Nanobody edits against a YlxR domain

The target is a YlxR domain-containing protein from Actinomycetes: MAGPTRTCVGCRSRVPASDLLRFVAVGSEGDLRLQPDPSRRLPGRGAHLHPDPACFAQAERRRAFGRALRLTGVADTGLLAEHIRAVSVPRGTTDDGAVSAPSMSSKVGRPR

The starting nanobody, numbered sequentially like the target, is: EVQLVESGGGLVQAGGSLRLSCVASGITVSNRFLAWYRQPPGNERDWVATILAGMIVYADSVKGRFTVSRDNAKNTLYLQMNSLEPEDTATYYCWDRKNKIWGQGTLVTVSS

Computed backbone of the complex, before any changes:
Amino acid sequence: MAGPTRTCVGCRSRVPASDLLRFVAVGSEGDLRLQPDPSRRLPGRGAHLHPDPACFAQAERRRAFGRALRLTGVADTGLLAEHIRAVSVPRGTTDDGAVSAPSMSSKVGRPR
Amino acid sequence: EVQLVESGGGLVQAGGSLRLSCVASGITVSNRFLAWYRQPPGNERDWVATILAGMIVYADSVKGRFTVSRDNAKNTLYLQMNSLEPEDTATYYCWDRKNKIWGQGTLVTVSS
Repeated sequence: MAGPTRTCVGCRSRVPASDLLRFVAVGSEGDLRLQPDPSRRLPGRGAHLHPDPACFAQAERRRAFGRALRLTGVADTGLLAEHIRAVSVPRGTTDDGAVSAPSMSSKVGRPR
Repeated sequence: EVQLVESGGGLVQAGGSLRLSCVASGITVSNRFLAWYRQPPGNERDWVATILAGMIVYADSVKGRFTVSRDNAKNTLYLQMNSLEPEDTATYYCWDRKNKIWGQGTLVTVSS
């Protein structure tokens, strides 16, 4: 079976859970933070998000994190944001180092 | 096989405008997670904007100046860039998240 589906709290799309980053709230009242859980091992209520800056920005704008995790206060999103940036920053090619892009330069002024 | 081809880059004076195109083949642009990234000279590739089902999300640095749209009949994603600043100088890339495919990039140079 293709594993379970989950909803991204940012874009609200239902996709396979393997496409999403799980995160949980950790800490105590007044000092909550969102902890990335890429191994899905952390206990507690989790929520899911595409590891993509667009979905993170949308979730922040919509205040989706607190709602999804049923928080009574504001949680620090810094660790989650840093994790998403780290895994979503492309290196121009894959991490395997294979570069097969044809010409990438000198396309300025393409007619038509 | 999936290909993304950017065009429309060039030299423009500060305050000017450019429209970038990303023509897709092997996928359709409708209902697709597609993004624009840019890589300033000597720097990491940075997220610019993403179009996803029902919404478009922008990085704060370009919000209000850049507009993403798509033309399903031409299978093309656009980035309209207005009020350009020298800090917008970069190679701009189109990105398909599902297949993890980059375009070749198109260079935008903004002179003062």

All structures and binding outcomes here are computed rather than measured.

Problem: The starting nanobody is the first template, the design each round must beat. Its Val57 rests on target Ala54, while its Arg97 touches target His50 and forms a salt bridge with Asp52. What happens with Val57 to Pro and Arg97 to Ser?

Solution: Predicted affinity is far lower, and the template stays. No reliable pose emerges, but serine cannot supply the charge pair, and proline may distort the backbone.

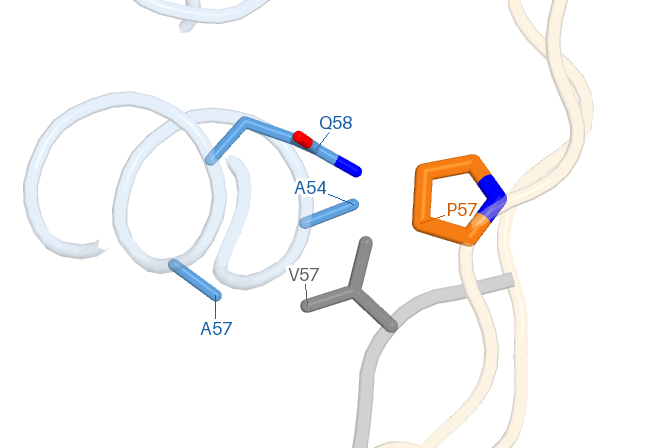
Val57 to Pro near target Ala54, Ala57 and Gln58, with the old side chain gray, the new one orange and target residues blue. Each close-up shows one of several predicted models, with close polar atoms joined by dashes; the description keeps to bonds found in a majority of the models.

Problem: With those same contacts in play, how does Val57 to Gly fare alongside Arg97 to Ser?

Solution: It also underperforms badly in silico and is dropped. Its placement is uncertain; glycine removes a hydrophobic side chain, but the shared serine could explain both results.

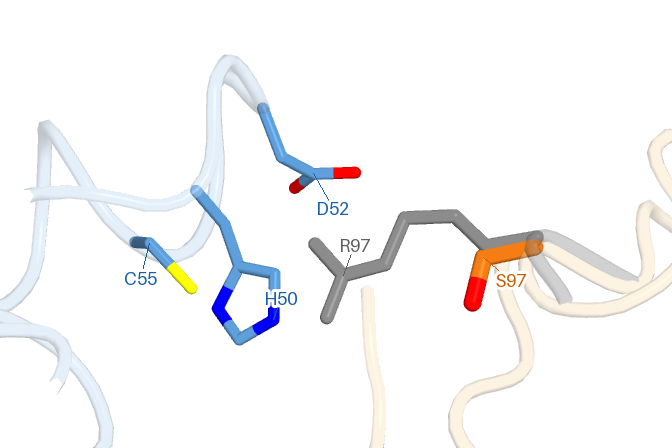
Arg97 to Ser, overlaid on the template's pose, near target His50, Asp52 and Cys55.

Problem: Binder Phe33 lies against target Cys55, and binder Thr50 against Ala54. What do Phe33 to Ile and Thr50 to Asp do?

Solution: Computed binding goes down sharply, so neither is kept. The model finds no convincing arrangement. Aspartate may be unwelcome near the target's acidic Asp52.

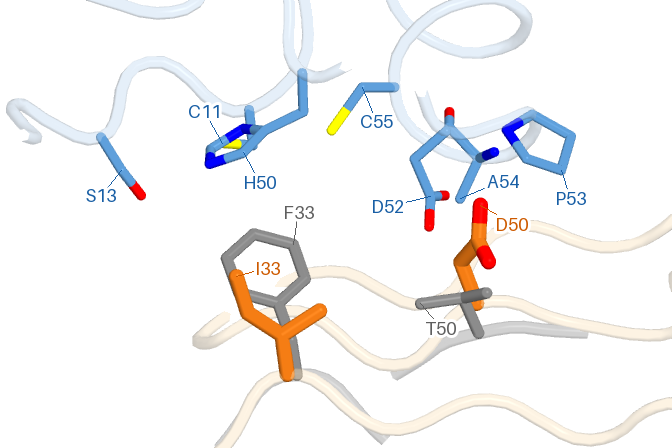
Phe33 to Ile and Thr50 to Asp, overlaid on the template's pose, near target Asp52, Ala54 and Cys55.

Problem: What about Phe33 to Val and Val57 to Trp, where the binder meets target Cys55 and Ala54 respectively?

Solution: The pair is predicted to destabilize the complex greatly and is discarded. No pose is dependable, though valine may fall short and tryptophan may crowd the target helix.

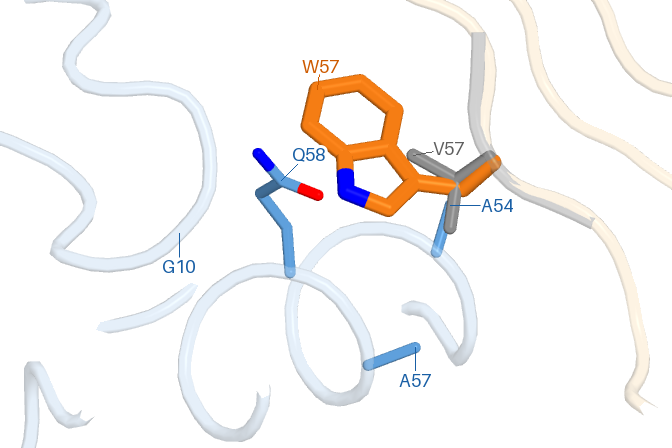
Val57 to Trp, overlaid on the template's pose, near target Ala54, Ala57 and Gln58.

Problem: Binder Leu52 touches target Cys11, and Arg97 still engages His50 and Asp52. What follows from Leu52 to Thr and Arg97 to His?

Solution: This design outperforms in silico and becomes the template. Thr52 has no lasting partner, and His97 rests on target Pro51. As the pose shifts, binder Thr50 gains a hydrogen bond to target Asp52, perhaps offsetting the lost salt bridges of binder Arg97 and Asp46.

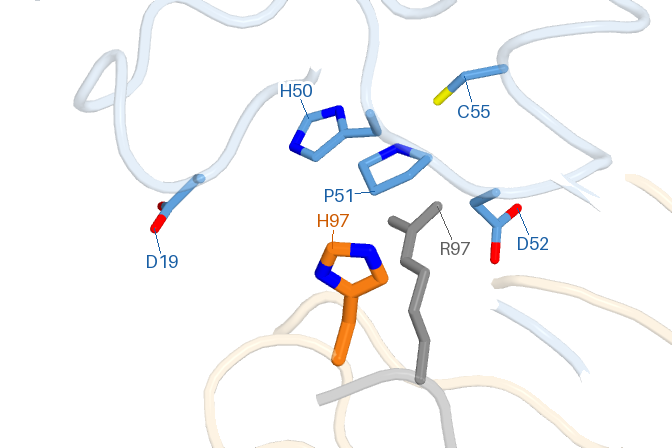
Arg97 to His near target His50, Pro51 and Asp52.

Problem: Binder Phe33 now covers target His50, Asp52 and Cys55, while Val57 meets Ala54 and Gln58. How do Phe33 to Trp and Val57 to Ile compare?

Solution: Predicted affinity is much lower, leaving the template in place. Without a trustworthy pose the cause is unclear; enlarging both side chains together may overfill the interface.

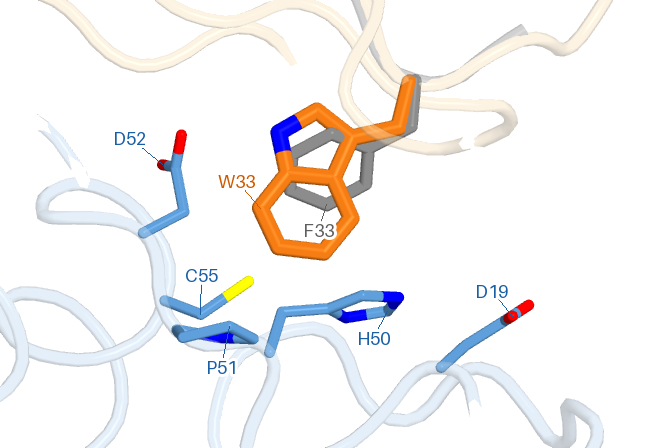
Phe33 to Trp, overlaid on the template's pose, near target His50, Asp52 and Cys55.

Problem: Binder Gly54 has no steady partner, and His97 touches target Pro51. What comes of Gly54 to Glu and His97 to Arg?

Solution: Computed binding goes up, and both edits carry forward. In an adjusted pose, Glu54 hydrogen-bonds to target Ser13, while Arg97 pairs with Asp52 and bonds to the Pro51 backbone. These links probably outweigh a lost salt bridge between binder Lys98 and target Asp19.

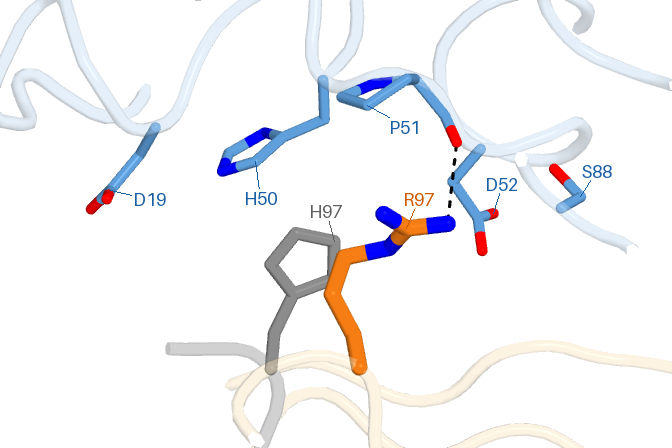
His97 to Arg near target His50, Pro51 and Asp52.

Problem: Binder Phe33 sits on target His50, Asp52 and Cys55, whereas Trp95 makes no regular contact. What results from Phe33 to Ile and Trp95 to Tyr?

Solution: The variant underperforms heavily in silico and is set aside. It docks differently, with Tyr95 on target Pro90 and Ile33 disengaged, suggesting that position 33 helps anchor the pose.

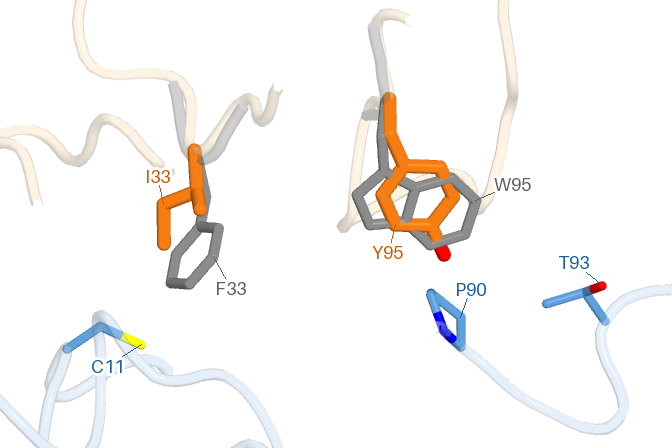
Phe33 to Ile and Trp95 to Tyr, with the old binder overlaid on the new pose, near target Cys11, Pro90 and Thr93.

Problem: Binder Phe33 has those same partners, and Glu54 bonds to target Ser13. What is the effect of Phe33 to Leu and Glu54 to Thr?

Solution: They are predicted to stabilize the complex and join the template. Leu33 keeps target His50 and Asp52, and Thr54 hydrogen-bonds to the Cys11 backbone. A shift brings binder Thr52 onto Cys11 and restores the Lys98 salt bridge, which may also contribute.

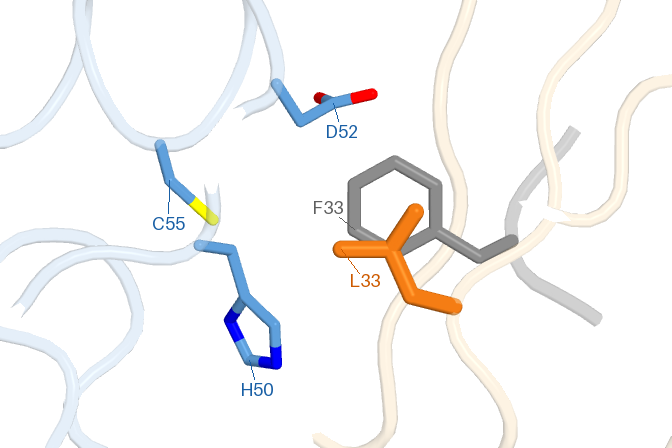
Phe33 to Leu near target His50, Asp52 and Cys55.

Problem: Binder Leu33 contacts target His50 and Asp52, and Thr52 contacts Cys11. How do Leu33 to Ile and Thr52 to Tyr fare?

Solution: Computed binding goes down steeply, and the template stands. No clear pose forms. Isoleucine's branching next to the backbone or tyrosine's bulk could be responsible.

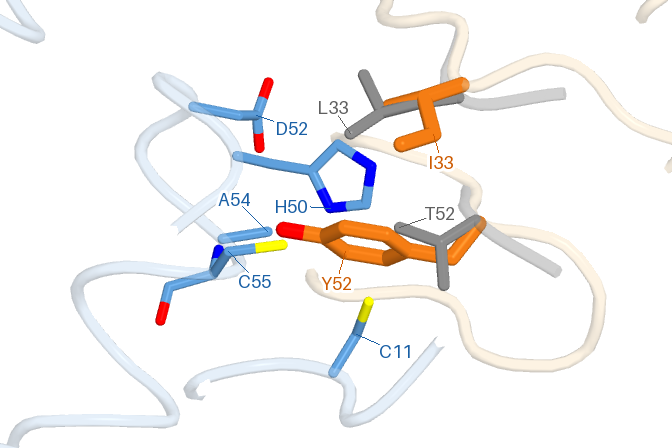
Leu33 to Ile and Thr52 to Tyr, overlaid on the template's pose, near target Cys11, His50 and Asp52.

Problem: Binder Leu33 still meets target His50 and Asp52, while Tyr58 lacks a consistent partner. What happens with Leu33 to Trp and Tyr58 to His?

Solution: Predicted affinity is higher, making this the template. Trp33 also reaches target Cys55, and the His58 backbone bonds to target Arg61. The pose moves, restoring binder Asp46's salt bridge with target Arg85 but parting binder Thr50 from Asp52. Tryptophan evidently can fit, so the sixth round's result may reflect Ile57 or the earlier template.

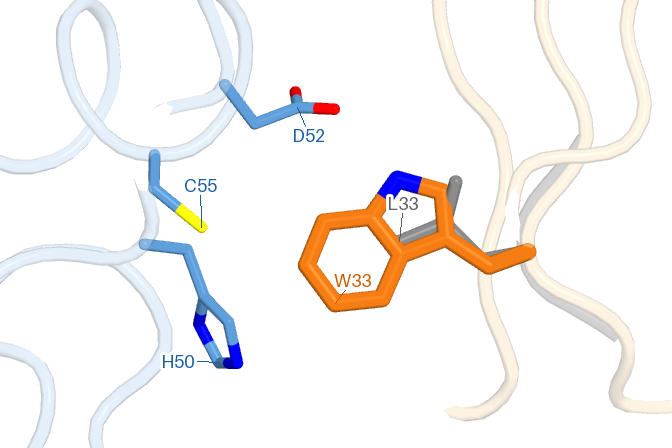
Leu33 to Trp, with the old binder overlaid on the new pose, near target His50, Asp52 and Cys55.

Problem: Binder Thr50 rests on target Ala54, and Ala59 grazes Arg61. What do Thr50 to Ile and Ala59 to Ser bring?

Solution: They are predicted to destabilize the complex severely and are left behind. Ile50 touches target Pro53 and Ala54, Ser59 finds no steady partner, and the nanobody sits differently. The larger isoleucine may displace it.

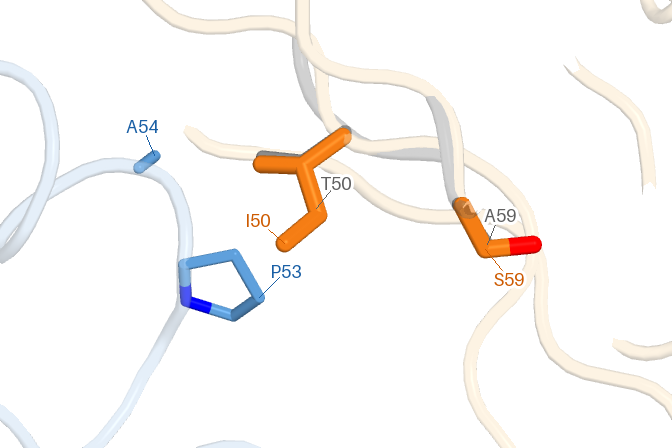
Thr50 to Ile and Ala59 to Ser, with the old binder overlaid on the new pose, near target Pro53 and Ala54.

Problem: Binder Trp33 spans target His50, Asp52 and Cys55, with Thr50 on Ala54. What about Trp33 to Asp and Thr50 to Val?

Solution: Predicted affinity is far lower, so the template remains. Val50 keeps target Ala54, but Asp33 merely brushes Ser13 and His50 in a shifted pose. A small acid probably suits the patch around target Asp52 poorly.

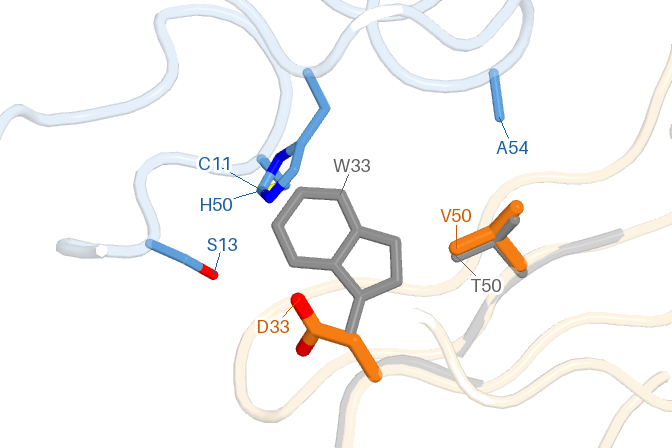
Trp33 to Asp and Thr50 to Val, with the old binder overlaid on the new pose, near target Ser13, His50 and Ala54.

Problem: Binder Val57 touches target Ala54 and Gln58, and Arg97 pairs with Asp52. How do Val57 to Ala and Arg97 to Tyr compare?

Solution: The design underperforms by a wide margin in silico and is not kept. Its pose is unresolved, but giving up hydrophobic surface and a positive charge together is plausibly costly.

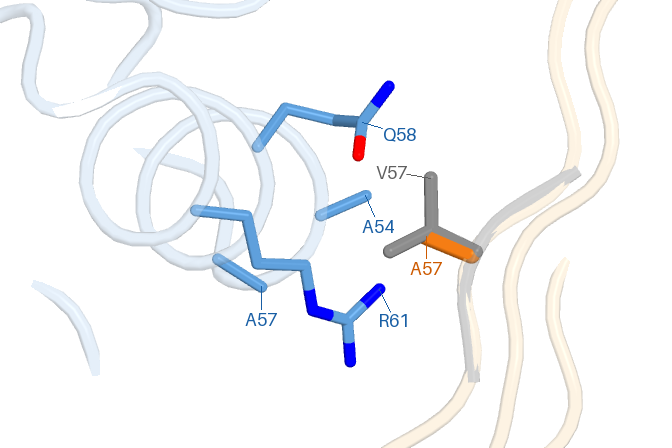
Val57 to Ala, overlaid on the template's pose, near target Ala54, Ala57 and Gln58.

Problem: Binder Ala59 and Trp95 only skim target Arg61 and Asp52 respectively. What follows from Ala59 to Gly and Trp95 to Asn?

Solution: Computed binding goes up, and the template takes both. Gly59 still skims target Arg61, and Asn95 has no steady contact. Binder Arg97 settles against target Asp52, perhaps given room, though the contacts explain little.

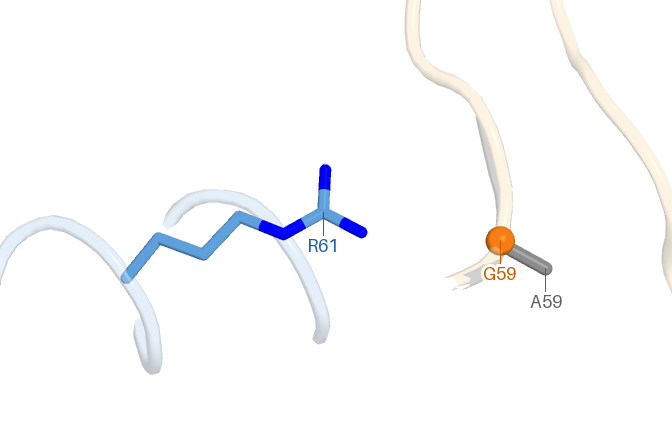
Ala59 to Gly, with the old binder overlaid on the new pose, near target Arg61.

Problem: Binder Trp33 covers target His50, Asp52 and Cys55 and now hydrogen-bonds to Asp52, while Thr54 has no regular partner. What comes of Trp33 to Phe and Thr54 to Glu?

Solution: Predicted affinity is lower, and the template holds. Phe33 keeps the packing but cannot donate the hydrogen bond, and Glu54 bonds to target Ser13. The pose shifts and binder Glu44 and Asp46 lose their salt bridges to target Arg85, which may add to the cost.

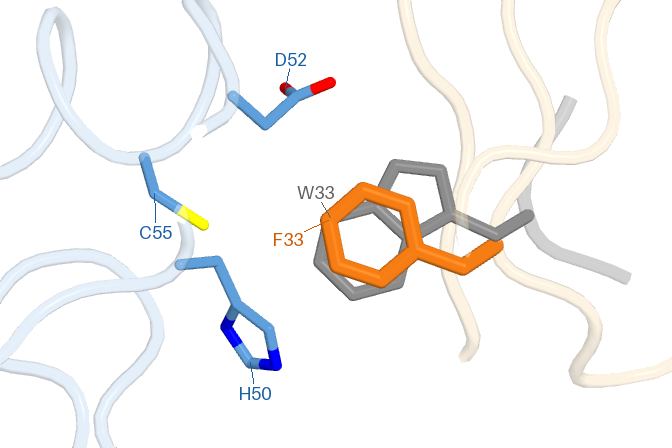
Trp33 to Phe near target His50, Asp52 and Cys55.

Problem: Binder Val57 meets target Ala54 and Gln58, and Gly59 lightly touches Arg61. What results from Val57 to Thr and Gly59 to Ala?

Solution: Computed binding goes down markedly, and neither edit stays. Thr57 retains only target Ala54, and Ala59 has no lasting contact. The binder shifts, losing Trp33's contact with target Cys55 and both Arg85 salt bridges. Since Ala59 served in earlier templates, polar Thr57 is the likelier cause.

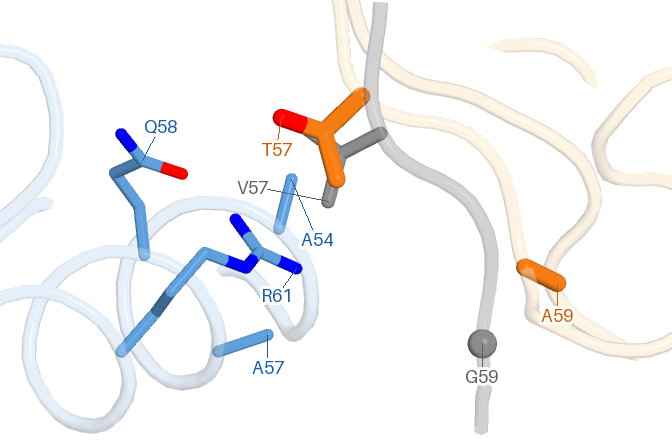
Val57 to Thr and Gly59 to Ala near target Ala54, Gln58 and Arg61.

The best design is the fifteenth round's, which far outperforms the start in silico and has a confidently modelled interface: EVQLVESGGGLVQAGGSLRLSCVASGITVSNRWLAWYRQPPGNERDWVATITATMIVHGDSVKGRFTVSRDNAKNTLYLQMNSLEPEDTATYYCNDRKNKIWGQGTLVTVSS

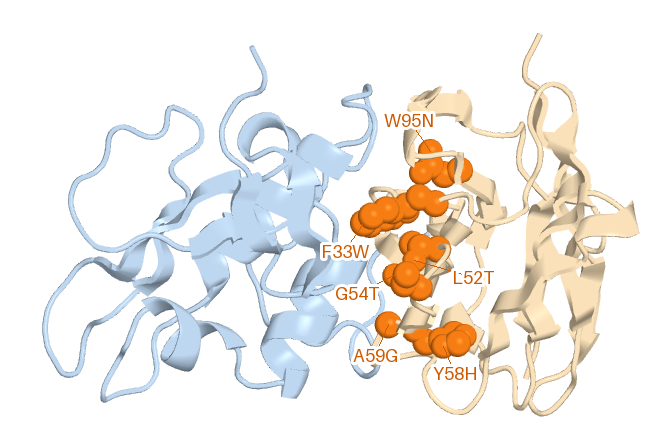
The final complex, with the target pale blue, the binder pale orange and side chains that differ from the start as orange spheres.

Because edits came in pairs, single-position preferences are inferences. The predictions favor Trp at binder position 33, covering target His50, Asp52 and Cys55 and donating a hydrogen bond, with Arg97 countering Asp52's charge. Binder Trp47, Thr50 and Val57 enclose target Ala54, where modest side chains at 50 and 57 appear to fit best.

Around this center, they favor acidic binder Glu44 and Asp46 facing target Arg85, Asp60 and the His58 backbone facing Arg61, Met55 on Cys11, and aromatic Tyr37 and Trp102 at the Val89 and Pro90 loop. Binder positions 52, 54, 59 and 95 do well with small residues. The predictions argue against Ile, Val or Asp at 33, Ser or Tyr at 97, and replacing Thr50 or Val57, since every variant carrying such an edit has much lower computed binding.